Researcher: The target is pyrimidine dimer DNA glycosylase: MRIWDINPQRLCRNHLLGDHRELHAIWSVLVNGKQGYARHPETLRWKGKLKALYGRHELLVTEMSGRSYRHRSPLAKQQGTGMARQRALVDTPGEQVRILRSKRYQCDV

The starting nanobody, numbered sequentially along its chain, is: QVQLQESGGGLVQPGGSLRLSCAASGFFFGNDLVNWVRQAPEKGLEWVSAIFIENGPEYYKDSVKGRFTVSRDNAKNTLYLQMNSLKPEDAAQYYCAKFEQTRYSFRLYRGQGTQVTVSS

Predicted complex (target, then binder):
């Protein structure tokens, strides 16, 4: 379970859709107090950073729309509070690309 | 009625600079993410940059980071894209764009665009 810190343009279809799905799961935990994955390291990485997470969501939606992928899951921007930038990276952006390419078999290769 | 109007395009040499403007009327930018997108002939729309109008942050496509700067003027309800070190691959029709999503609809707002031409 992971939200990537690279531009959505670099994500294949499966990883783009997965990133969007995981974001909604983490958003639900942080905004609505849902218990699933509440202690997961990725959930904790976004705690207090809902503005940054909302920004990531909107970039994902923009890319999905550019690819003509349908989506109907808006987030309430008023709930996007806290820190505006995610600066706590687990891996560098270059390392994230390398990790994603090692998983390319999940992108219908 | 929401309207966006892009301006500031033109012909430049490689390495040159242009400043694009996007004036909005009939809607509030508010605390929204607003995008710059571009389209070259026979290509789809390509995302370039975005900014949260209120206080940032700004976002950039990897290939323009360090060369392009997005900014805003709240008093004029206007968004800017400063493009430096222009390359032939930057030539395109540029649009500012906003997505508006409700439970029942998804809409893309953009203007007619402004042409950027980079002669090689």

Modeller: All structures and binding changes here come from a model's predictions, not from measurements.

Researcher: For the binder's Glu58Leu+Phe99Ile variant, which way does binding move?

Modeller: Sharply downward, in the prediction. In the starting binder, Glu58 in CDR2 forms a salt bridge with target Arg85, and Phe99 in CDR3 rests against target Thr62 and Ser65. Leucine cannot keep that charge pair, which may matter, but the candidate has no reliable pose and neither mutation is isolated. The start remains the parent sequence.

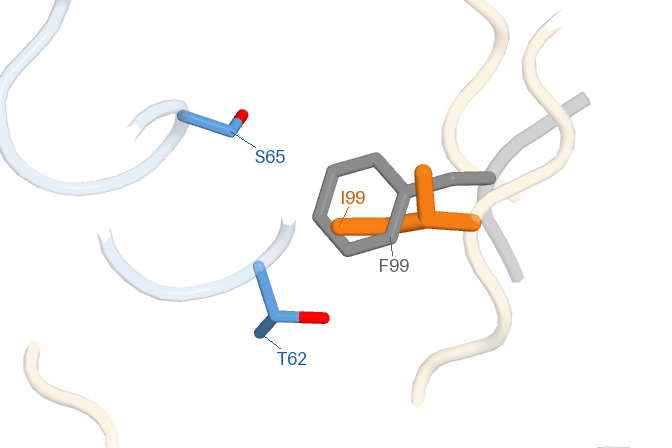
Phe99Ile is shown with the old side chain in gray, the new one in orange, and target Thr62 and Ser65 in blue. These views use one predicted model apiece and draw its polar contacts as dashes; the text goes by what most predictions agree on, which may be fewer bonds.

Researcher: Would Asn55Asp+Pro57Glu make the binder better?

Modeller: Probably not; it looks far worse. In the binder's CDR2, Asn55 grazes target Lys51, while Pro57 lies against target Ala84 and Arg85. Acids might seem suited to those basic neighbours, yet the model cannot place this candidate with confidence. Losing proline's rigid ring may unsettle the loop.

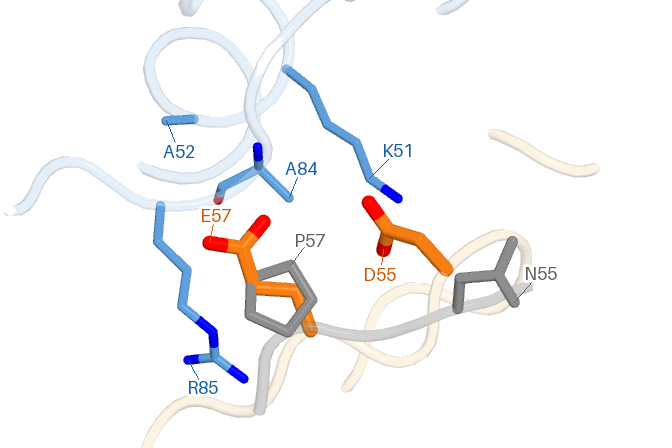
Asn55Asp+Pro57Glu is laid onto the parent's pose beside target Lys51, Ala52, Ala84 and Arg85.

Researcher: Is the Phe28Thr+Phe52Met variant going to bind the target worse?

Modeller: No, it is predicted to bind far better, and it becomes the parent sequence. Binder position 28, in CDR1, makes no steady contact before or after. In CDR2, Met52 keeps phenylalanine's contact with target Tyr54 but loses Gly55. Elsewhere, binder Asn31 gains a hydrogen bond to the backbone of target Lys77, binder Asp32 packs against that lysine, and the backbone of binder Glu54 bonds to target Lys51. The benefit may be indirect, and neither mutation can take sole credit.

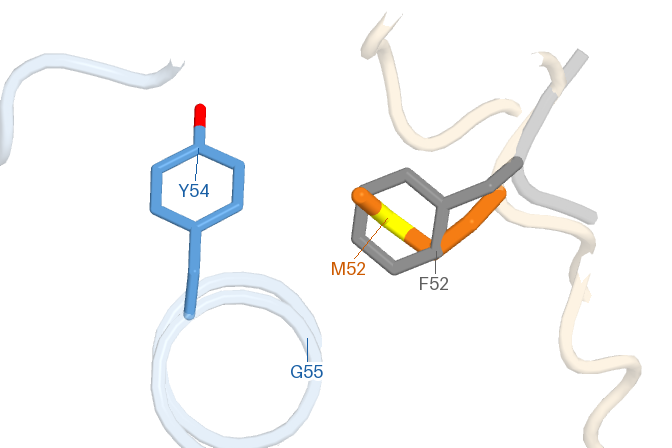
Phe52Met is shown beside target Tyr54 and Gly55.

Researcher: In which direction does Gly56Arg+Glu58Tyr take binding?

Modeller: Steeply downward, according to the model. The parent's Gly56 backbone hydrogen-bonds to target Lys51, and its Glu58 pairs with target Arg85. Adding a positive charge and removing a negative one probably suits this basic patch poorly, though there is no dependable pose to inspect.

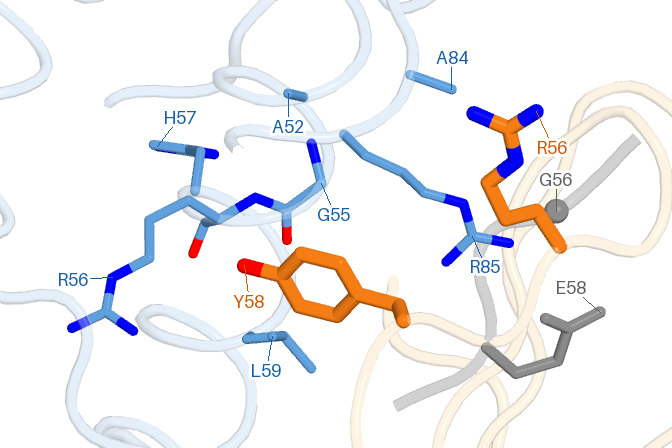
Gly56Arg+Glu58Tyr is laid onto the parent's pose near target residues including Ala52, Gly55, Leu59 and Arg85.

Researcher: Would Phe99Leu improve the binder?

Modeller: Probably, yes; predicted binding improves, and this becomes the parent sequence. The binder's Phe99 touches target Thr62 and Ser65, whereas Leu99 touches Val61 and Thr62 on the same helix. Binder Ser105 gains a hydrogen bond to the backbone of target His71 as binder Gln101 loses its bonds to that residue, and binder Phe106 reaches target Pro74. The smaller hydrophobic side chain may let CDR3 settle more favorably.

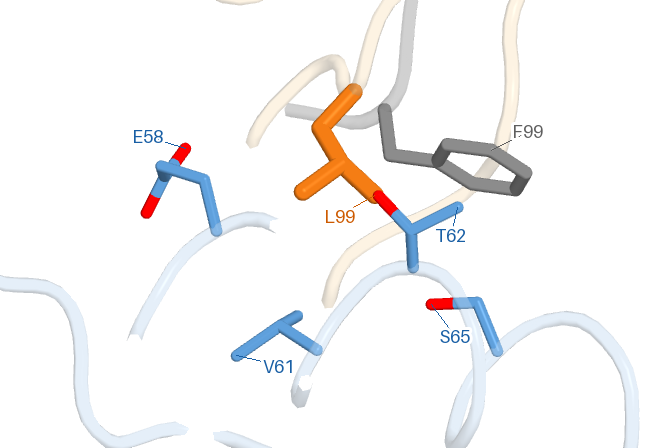
Phe99Leu is shown with target Glu58, Val61, Thr62 and Ser65.

Researcher: Is Pro57Met+Phe106Val going to bind worse?

Modeller: Yes, it is expected to bind worse. Binder Met57 still meets target Ala84 and Arg85, but binder Glu58 loses its salt bridge. In CDR3, Val106 keeps target Val61 and His71 and adds a backbone hydrogen bond with the latter, yet lacks phenylalanine's reach to Ser73 and Pro74. Either mutation could be responsible.

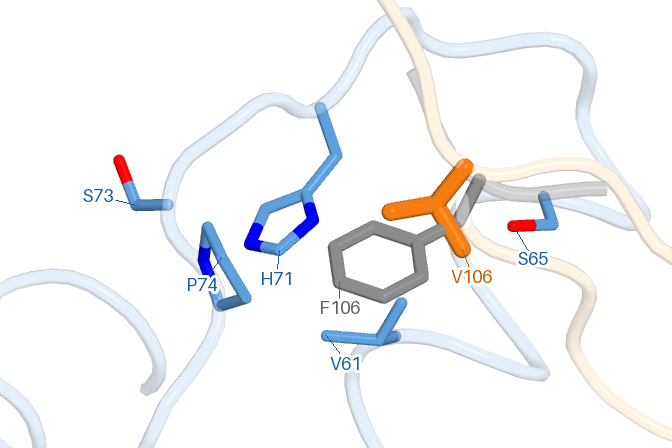
Phe106Val is shown with target Val61, Ser65, His71, Ser73 and Pro74.

Researcher: For Asn35Ile+Pro57Leu, which way does binding go?

Modeller: Downward: computed binding deteriorates greatly. The parent's Asn35, in CDR1, only brushes target Thr62, while its Pro57 sits against target Ala84 and Arg85. Losing the proline is again a possible cause, but no trustworthy pose emerges to explain the result.

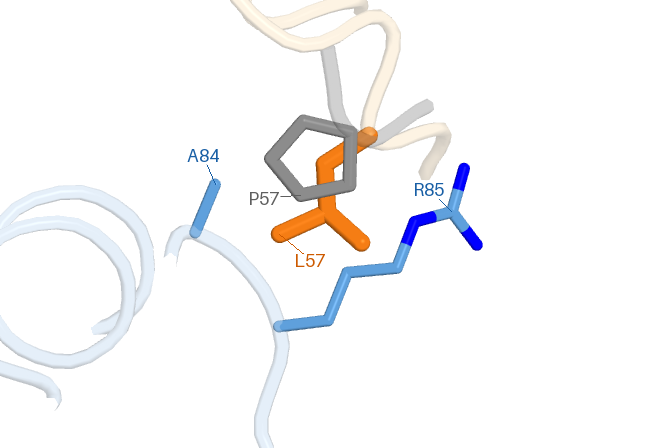
Pro57Leu is shown beside target Ala84 and Arg85.

Researcher: Would Gly56Tyr+Leu99Thr make a better binder?

Modeller: Probably not; it looks much worse, and its placement is uncertain. Binder Gly56 lies at the edge of contact with target Lys51, and binder Leu99 packs against target Val61 and Thr62. Tyrosine may crowd CDR2, while the smaller, polar threonine may cover the helix less well.

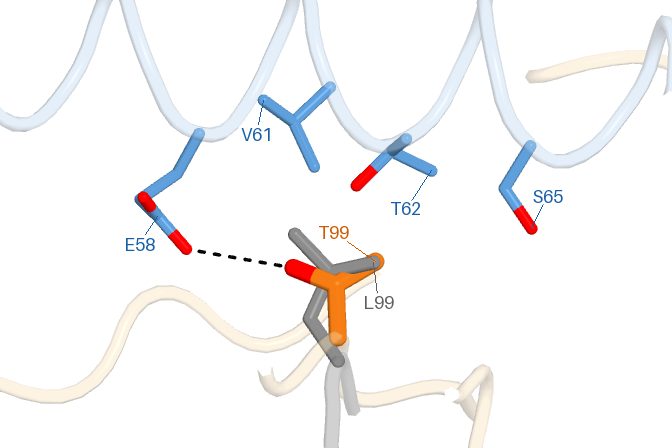
Leu99Thr is shown with target Glu58, Val61, Thr62 and Ser65.

Researcher: Will Asn31Gln+Asn35Leu bind the target worse?

Modeller: Yes, far worse in the prediction. The binder's Asn31, in CDR1, packs against target Tyr54 and Lys77 and hydrogen-bonds to the backbones of Lys77 and Gly80. Gln31 only skims Lys77, suggesting that an extra carbon misplaces the amide. Binder Leu35 meets target Thr62 more fully than asparagine does, but binder Leu99 loses target Val61.

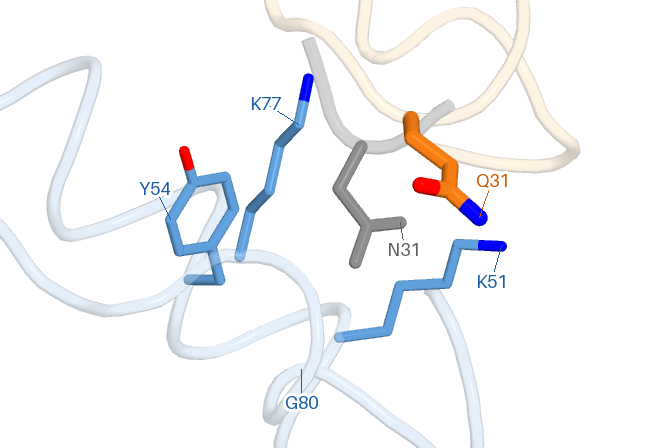
Asn31Gln is shown with target Lys51, Tyr54, Lys77 and Gly80.

Researcher: What direction does binding take with Asn31Glu+Leu108Trp?

Modeller: It falls a long way in the model. Binder Glu31 forms a salt bridge with target Lys51 in place of asparagine's contacts with Tyr54, Lys77 and Gly80. In CDR3, Trp108 keeps leucine's contact with target Thr62 and adds a hydrogen bond to Ser65. These gains may not repay the lost bonds to the target backbone, which a charged glutamate side chain cannot donate.

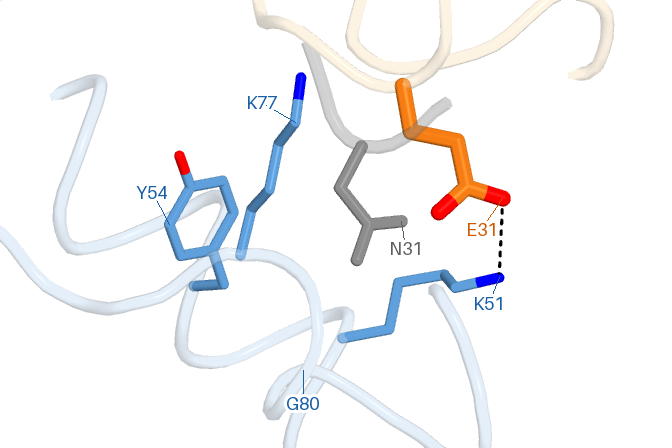
Asn31Glu is shown with target Lys51, Tyr54, Lys77 and Gly80.

Researcher: Would Gly56Trp alone make the binder better?

Modeller: Probably not; it looks far worse. The binder's glycine hardly touches target Lys51, yet replacing it leaves no convincing pose. This turn of CDR2 probably lacks room for bulk, or needs a backbone shape that glycine adopts easily.

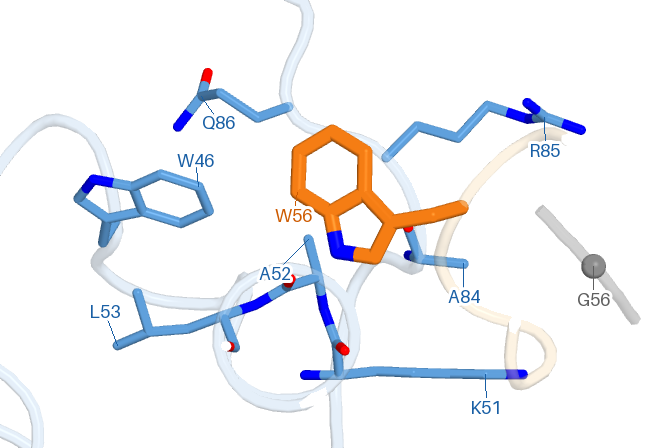
Gly56Trp is laid onto the parent's pose near target residues including Trp46, Lys51, Ala52 and Arg85.

Researcher: Is Thr28Tyr+Asn31Phe going to bind worse?

Modeller: Yes, predicted binding is much worse. Binder Thr28 grazes target Lys77, whereas Tyr28 finds no stable partner. Binder Phe31 barely reaches that lysine, and its ring cannot reproduce asparagine's hydrogen bonds, a plausible source of the loss.

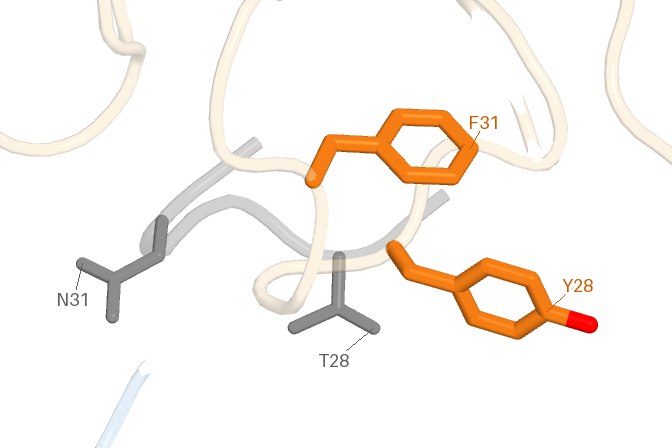
Thr28Tyr+Asn31Phe is shown with the old binder laid onto the new pose and no target residue close enough to draw.

Researcher: For Leu33Ile+Met52Phe, which way does binding move?

Modeller: Upward: modelled binding improves, and this becomes the parent sequence. In CDR1, Leu33 touches target Glu58 and Leu59, while Ile33 touches target Tyr54 and Glu58. Restoring binder Phe52 extends that position's packing from target Tyr54 to Lys51 and Gly55 as well. Binder Thr28 also gains a hydrogen bond to target Lys77. The two new side chains may fit well together around the tyrosine, but their separate effects are unknown.

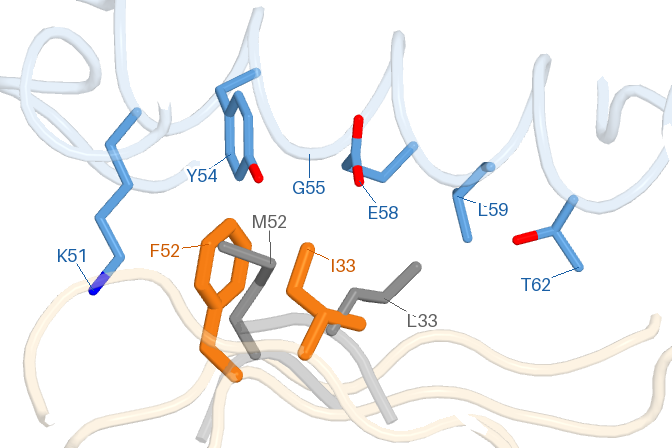
Leu33Ile+Met52Phe is shown with target Lys51, Tyr54, Gly55, Glu58, Leu59 and Thr62.

Researcher: Would Ile33Ser improve on that?

Modeller: Probably not; it looks far worse. Binder Ser33 only brushes target Tyr54 and Glu58, where isoleucine packs. The pose shifts, and binder Thr28 and Asn31 lose their hydrogen bonds to target Lys77. Hydrophobic bulk here appears to hold CDR1 in place.

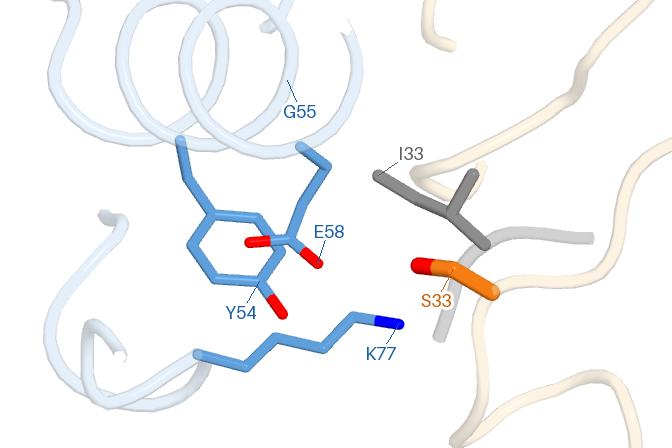
Ile33Ser is shown with target Tyr54, Gly55, Glu58 and Lys77.

Researcher: Is the Asn31Thr variant going to bind worse?

Modeller: Yes, far worse by the model's estimate. Binder Thr31 makes a hydrogen bond to target Lys77 but gives up asparagine's packing and its bond to target Gly80. Binder Phe52 also loses target Tyr54. This single mutation suggests that asparagine's length and amide geometry matter beyond mere polarity.

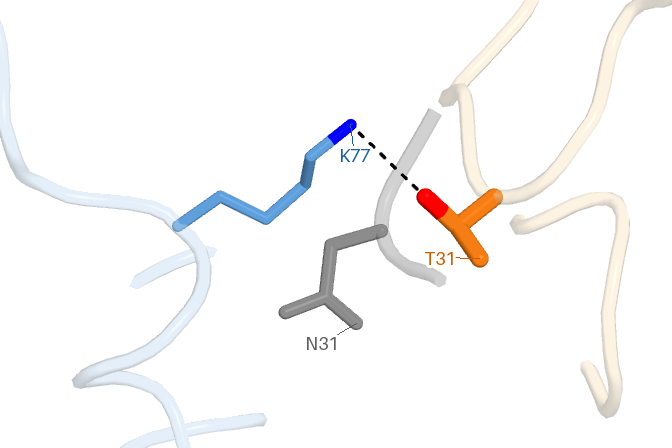
Asn31Thr is shown beside target Lys77, with the old binder laid onto the new pose.

Researcher: In which direction does Asn55Asp alone move binding?

Modeller: Downward: predicted binding deteriorates. Binder Asp55 turns a glancing contact with target Lys51 into a salt bridge. However, binder Thr28 and Asn31 lose hydrogen bonds to target Lys77, and Asn31 leaves target Tyr54. The new charge pair may come at the expense of CDR1's fit.

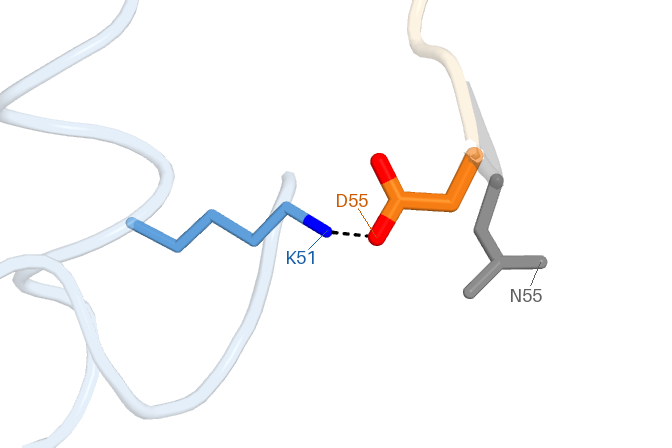
Asn55Asp is shown beside target Lys51.

Researcher: Which candidate ranks highest overall?

Modeller: The one carrying Phe28Thr+Leu33Ile+Phe99Leu relative to the start, with position 52 back at phenylalanine. Its interface is confidently modelled, and it is predicted to bind far better than the start.

Its sequence is: QVQLQESGGGLVQPGGSLRLSCAASGFTFGNDIVNWVRQAPEKGLEWVSAIFIENGPEYYKDSVKGRFTVSRDNAKNTLYLQMNSLKPEDAAQYYCAKLEQTRYSFRLYRGQGTQVTVSS

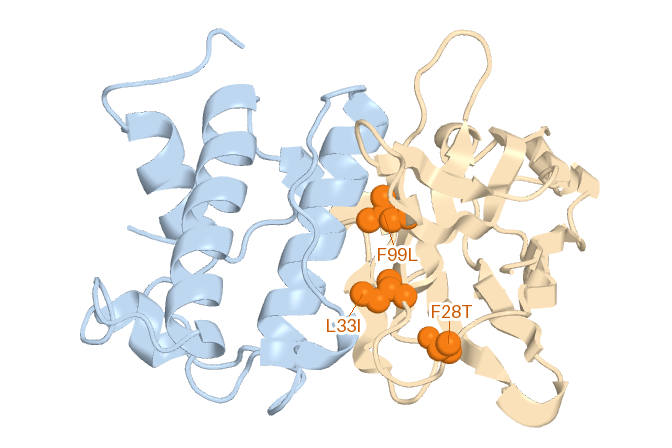
The whole final complex shows the target in pale blue, the binder in pale orange, and the side chains that differ from the start as orange spheres.

Researcher: What does this target want from a binder?

Modeller: In CDR1, the predictions favor Asn31 for bonding to the backbone of target Lys77 and Gly80, with binder Thr28 and acidic Asp32 also engaging that lysine. Along the target helix from Lys51 to Thr62, they favor hydrophobic binder side chains: Ile33, Phe52 and Leu99, the last doing better than phenylalanine. The binder's aromatic Phe106 spans from that helix to the target loop at His71 to Pro74.

In CDR2, they favor keeping Gly56, Pro57 and an acidic Glu58 facing target Arg85, although positions 57, 58 and 106 change only in paired mutations. The framework takes part too, with Trp47 against target Gln9, Leu59 and Thr62, and Asp62 paired with target Arg10, but no candidate varies these.

The predictions argue against bulk at binder position 56, a small polar residue at 33, and replacing Asn31. They also discourage adding a salt bridge to target Lys51 when it costs the hydrogen bonds around target Lys77.